Student: The target is a bacterial protein containing an EF-Tu-like domain: MIGMLDAIEKEVILGKALVQDIFKVSKVGTIAGCRVTDGLIRRQAKARLIRDAVVVWEGDISSLKRFKEDAAEVRLGFECGISLANFNDLKVGDEIEAFVIERTAATEL

The starting binder has this sequence: GPSDRRLSEAERAGARRHFELALEAQRGNPDRYRRVRAIIAEGRRISSVAPMIEIFDRLLDVPAEDPDMELMMRLGRFKRRLVEALAAQ

How does it sit?

Tutor: Every structure and effect here is computed, without experimental confirmation. The binder lays two helices and their connecting loop against target strands and loops. Its Leu60, Met69, Met72 and Met73 surround target Phe23, its loop follows target Lys24 to Ser26, and its Arg77 and Arg80 pair with target Glu79 and Asp21. Each trial is compared with the reference, the best design so far.

Student: Binder Met73 touches target Phe23, Gly33 and Glu79. Is the Met73 to Leu variant predicted to bind more tightly?

Tutor: Yes, much more tightly, and it becomes the reference. Leucine keeps those contacts and adds target Cys80, while binder Met69 reaches target Gly81. The shorter, branched side chain probably fits this strand surface more snugly.

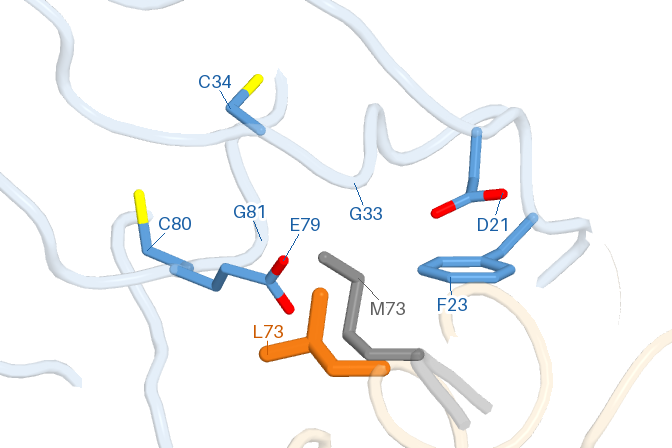
Met73 to Leu near target Phe23, Gly33, Glu79 and Cys80, with the old side chain gray, the new orange and target residues blue. Dashes in these pictures mark polar contacts in a single prediction; the discussion ignores those that don't recur across predictions.

Student: In the binder's loop, Pro67 rests on target Val25. Does Pro67 to Ala reduce predicted binding?

Tutor: Yes, sharply. Alanine has no lasting target contact, and nearby binder residues lose backbone hydrogen bonds to target Ser26 and Phe67. Proline's ring likely both covers the valine and braces the loop.

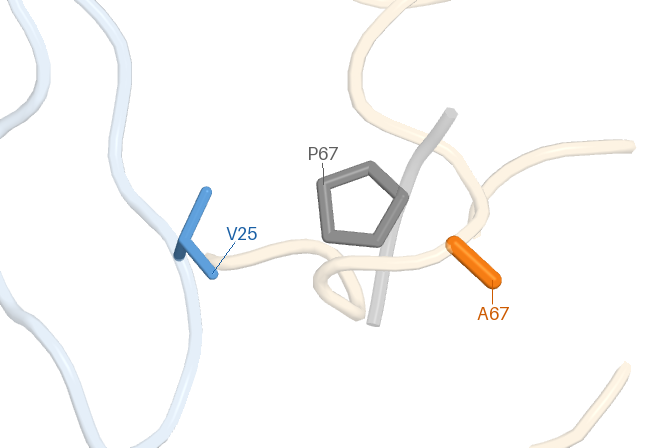
Pro67 to Ala beside target Val25.

Student: At that same contact, does Pro67 to Tyr leave binding intact?

Tutor: No, predicted binding is badly impaired, and the binder cannot be placed reliably. With both smaller and larger replacements failing, proline's particular shape seems to matter.

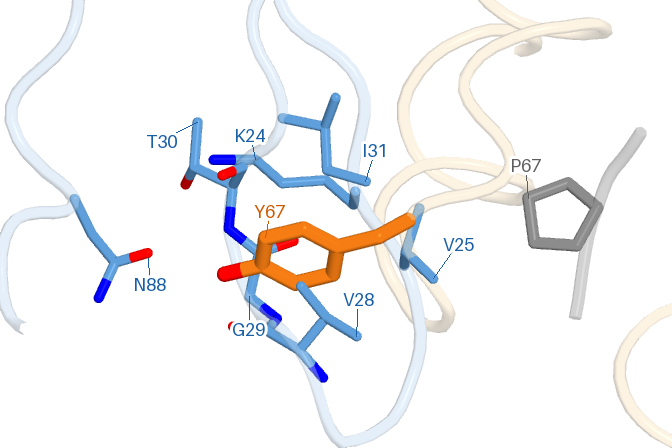
Pro67 to Tyr, overlaid on the reference pose near target Lys24, Val25 and Ile31.

Student: Binder Glu65 hydrogen-bonds to target Ser26 in the reference. Tell me plainly whether Glu65 to Gln helps or harms.

Tutor: It harms predicted binding greatly, leaving the pose uncertain. A carboxylate may accept serine's hydrogen bond better than an amide, though that hardly explains so large a drop.

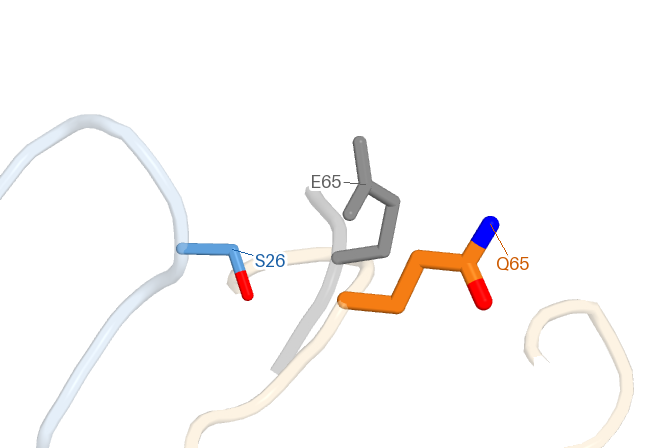
Glu65 to Gln beside target Ser26.

Student: Binder Arg80 hydrogen-bonds to target Gln20 and forms salt bridges with target Asp21 and Glu79. Is binding diminished with Arg80 to Gln?

Tutor: Yes, greatly diminished in the prediction, with no dependable pose. Glutamine is shorter and neutral, so it presumably cannot stand in for arginine between those acids.

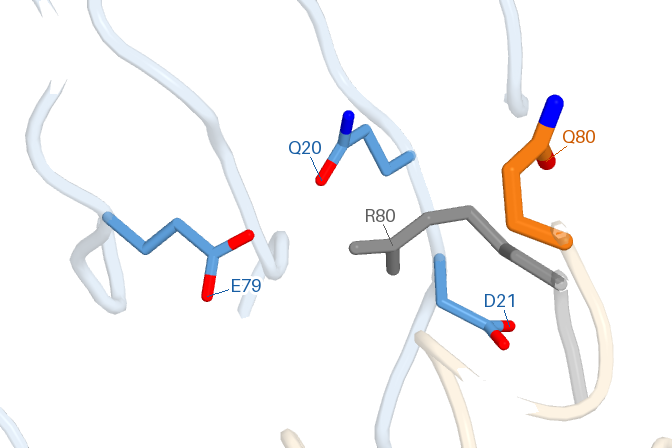
Arg80 to Gln by target Gln20, Asp21 and Glu79.

Student: Binder Pro63, in the loop, lies against target Lys24. Is Pro63 to Glu bad news?

Tutor: Yes, predicted binding falls. Glutamate could in principle pair with the lysine, but it finds no steady partner. Binder Ala64 loses its backbone bond to target Lys24, and binder Arg32 and Glu65 let go of target Ser26, suggesting that proline holds the loop in position.

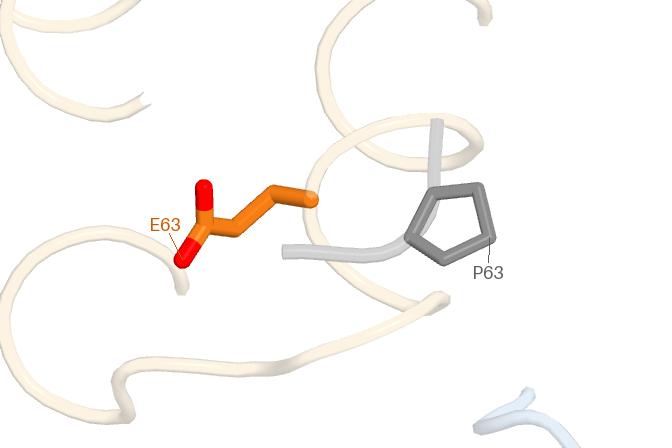
Pro63 to Glu, with the reference binder overlaid on the variant's pose.

Student: Binder Leu60, in a helix, touches target Phe23. Does the Leu60 to Phe variant bind more tightly?

Tutor: Yes, it is predicted to, and it becomes the reference, keeping Leu73. Phe60 still meets target Phe23 and adds a backbone hydrogen bond with target Lys24. Binder Leu73 comes off that phenylalanine and Ala64 loses a bond to target Ser26, but ring-to-ring packing plausibly outweighs those losses.

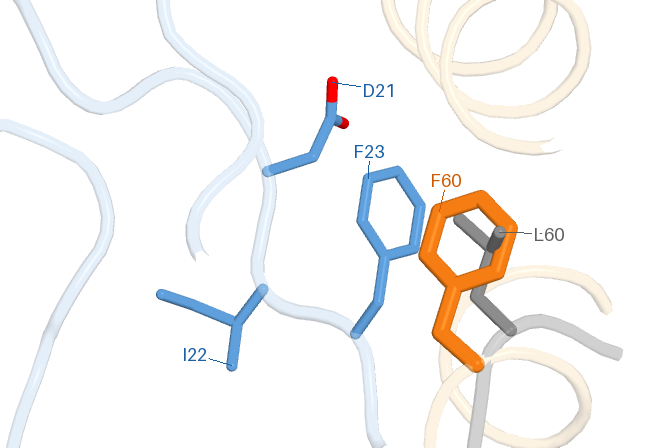
Leu60 to Phe near target Asp21, Ile22 and Phe23.

Student: Binder Leu73 now sits on target Gly33, Glu79 and Cys80. Does Leu73 to Phe reduce binding?

Tutor: Yes, predicted binding drops. The ring keeps target Glu79 and Cys80 but loses Gly33, and binder Glu70 loses a backbone bond to target Arg66. Since leucine also beats methionine, this spot appears to suit a compact hydrophobic group.

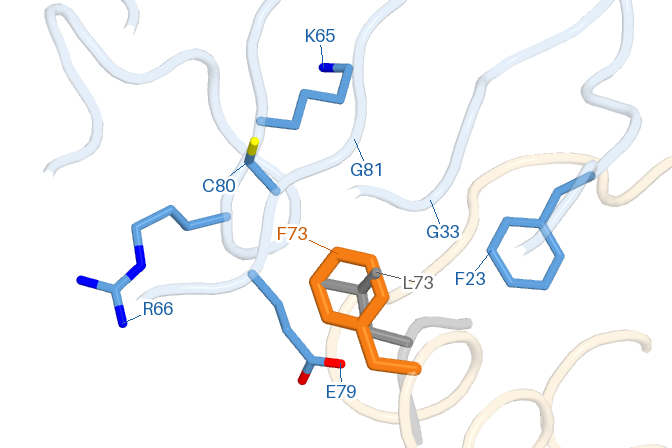
Leu73 to Phe near target Gly33, Glu79, Cys80 and Gly81.

Student: Back at binder Pro63, against target Lys24, does Pro63 to Phe leave binding intact?

Tutor: No, the prediction is far weaker. Phenylalanine makes no stable contact, and binder Phe60 and Ala64 both lose their backbone bonds to target Lys24. Again, the loop seems to slip without proline.

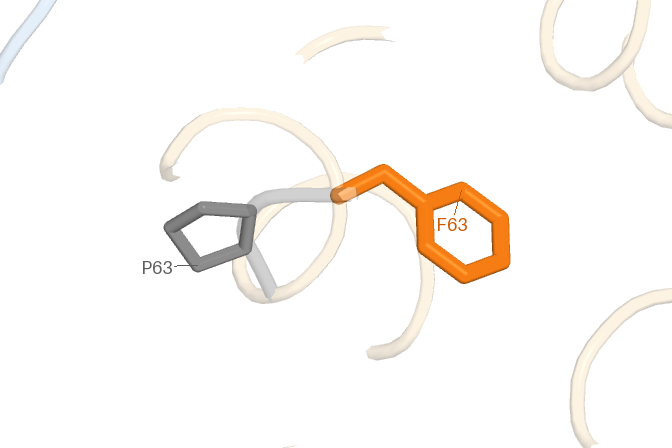
Pro63 to Phe, with the reference binder overlaid on the variant's pose.

Student: Binder Arg80 still bridges target Asp21 and Glu79. Does Arg80 to Asn help or harm?

Tutor: It does heavy harm to predicted binding. Asparagine hydrogen-bonds to target Gln20, but the salt bridges go and backbone bonds elsewhere rearrange. Binder Lys79 pairs with target Asp21 instead, apparently without making up the loss.

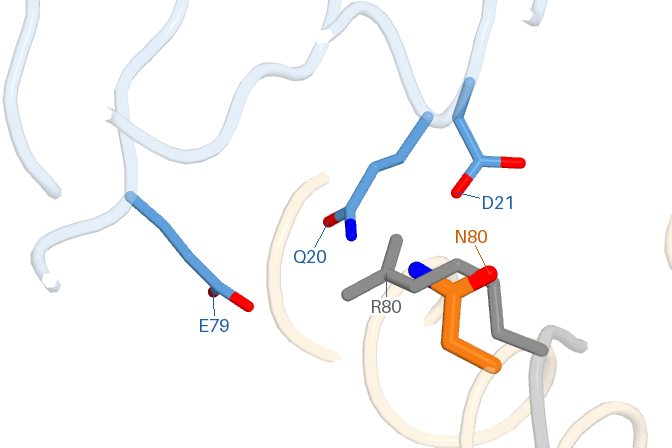
Arg80 to Asn by target Gln20, Asp21 and Glu79.

Student: Beside those same acids, is binding diminished with Arg80 to Glu?

Tutor: Yes, severely in the prediction, and no convincing arrangement emerges. A negative charge there would probably be repelled by target Asp21 and Glu79.

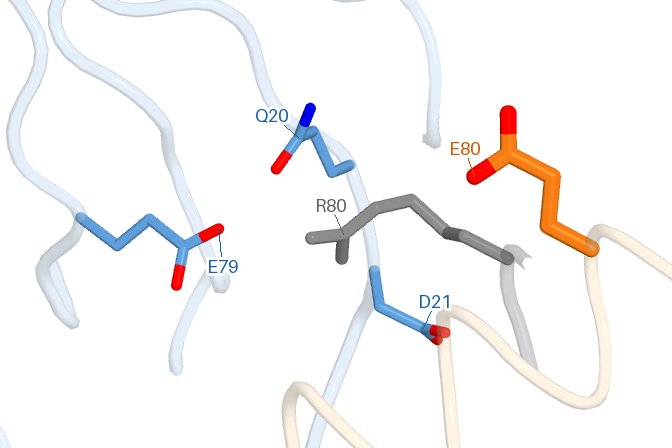
Arg80 to Glu by target Gln20, Asp21 and Glu79.

Student: Binder Phe60 lies on target Phe23, its backbone bonded to target Lys24. Is Phe60 to Arg bad news?

Tutor: Yes, very bad for predicted binding, and the placement is unreliable. A flexible, charged side chain is likely a poor cover for the target's aromatic ring.

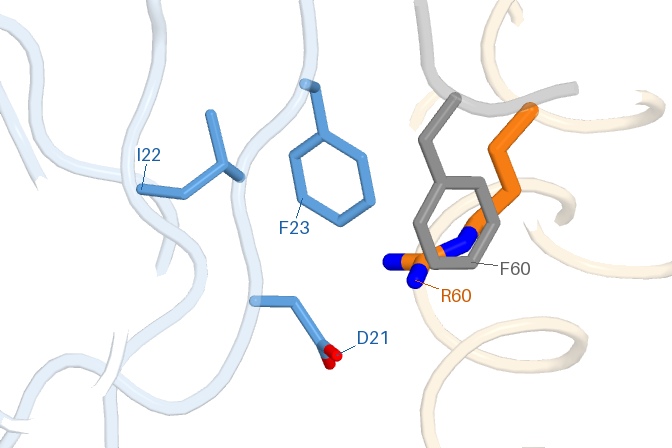
Phe60 to Arg near target Asp21, Ile22 and Phe23.

Student: Where binder Pro63 meets target Lys24, does Pro63 to Leu give tighter binding?

Tutor: No, binding is predicted to be much weaker. Leucine has no consistent contact, and the same backbone bonds to target Lys24 disappear. Acidic, aromatic and aliphatic replacements all fall short, which points to proline's backbone constraint.

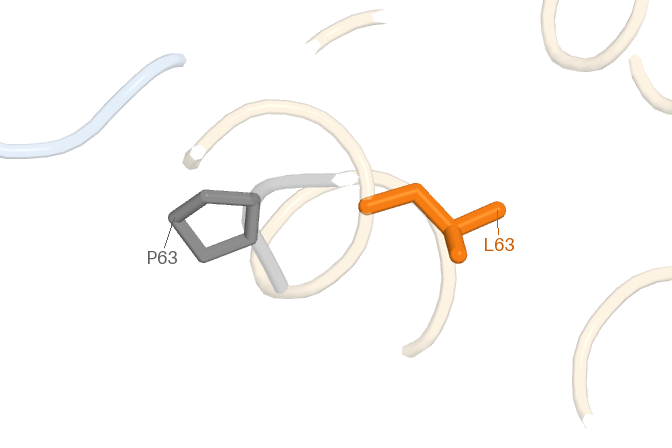
Pro63 to Leu, with the reference binder overlaid on the variant's pose.

Student: For binder Phe60, on target Phe23, does Phe60 to Trp reduce binding?

Tutor: Yes, the predicted loss is large, with no trustworthy pose. Being aromatic is evidently not enough; tryptophan may be too bulky for a site that accepts leucine and prefers phenylalanine.

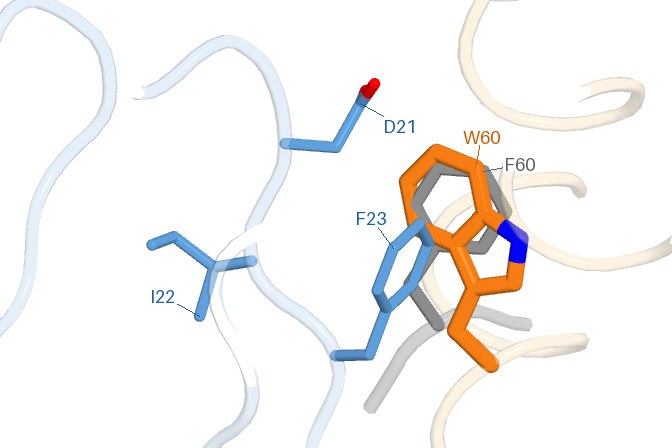
Phe60 to Trp near target Asp21, Ile22 and Phe23.

Student: Besides its salt bridges, binder Arg80 leans on target Gln20. Does Arg80 to Met leave binding intact?

Tutor: No, predicted binding suffers greatly and the pose is doubtful. Methionine mimics arginine's long stem without its charged tip. Every replacement tried here lacks positive charge, so that is the likely common cause.

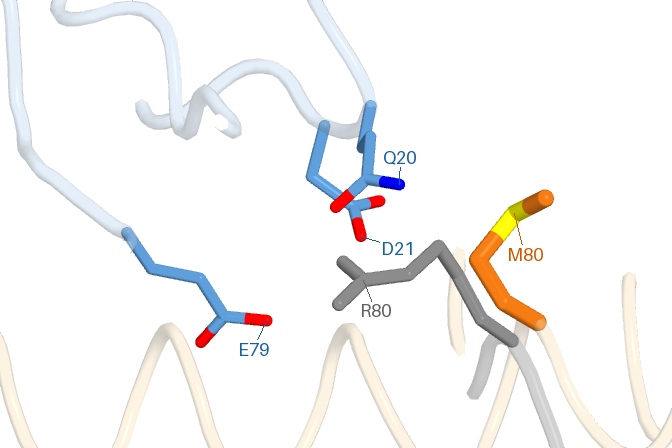
Arg80 to Met by target Gln20, Asp21 and Glu79.

Student: Binder Lys79, on the same helix, only grazes target Asp21. Does Lys79 to Glu help or harm?

Tutor: It harms predicted binding greatly, and no clear pose remains. So faint a contact does not explain that, although an added negative charge near the target's acids may be unfavorable.

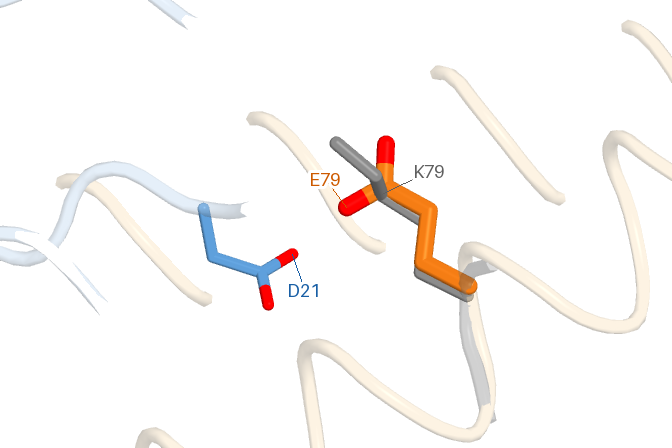
Lys79 to Glu, overlaid on the reference pose near target Asp21.

Student: Which design comes out best overall?

Tutor: The one carrying Met73 to Leu and Leu60 to Phe, with a confidently modelled interface and far better predicted binding than the start: GPSDRRLSEAERAGARRHFELALEAQRGNPDRYRRVRAIIAEGRRISSVAPMIEIFDRLFDVPAEDPDMELMLRLGRFKRRLVEALAAQ

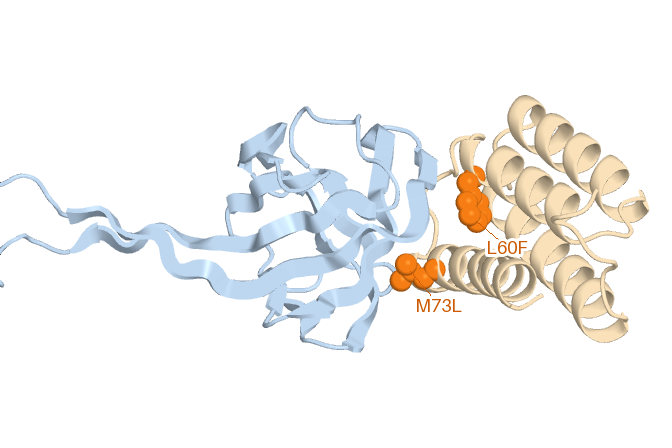
The final complex, with the target pale blue, the binder pale orange and the changed side chains as orange spheres.

Student: What does this target want from a binder?

Tutor: The predictions favor a closely fitted hydrophobic center: binder Phe60 against target Phe23, and compact Leu73 over target Gly33 and Cys80. Binder Met69 and Met72 also cover target Phe23, though no swap tests them. Along target Lys24 to Ser26, the favored binder loop keeps Pro63 and Pro67, apparently to align its backbone hydrogen bonds, and Glu65 to meet the serine. Facing target Asp21 and Glu79, the predictions favor positive charge, with binder Arg80 reaching both and Arg77 and Lys79 alongside. They disfavor replacing those prolines, neutralizing binder position 65 or 80, placing acids at 79 or 80, putting arginine or tryptophan at 60, and putting phenylalanine at 73.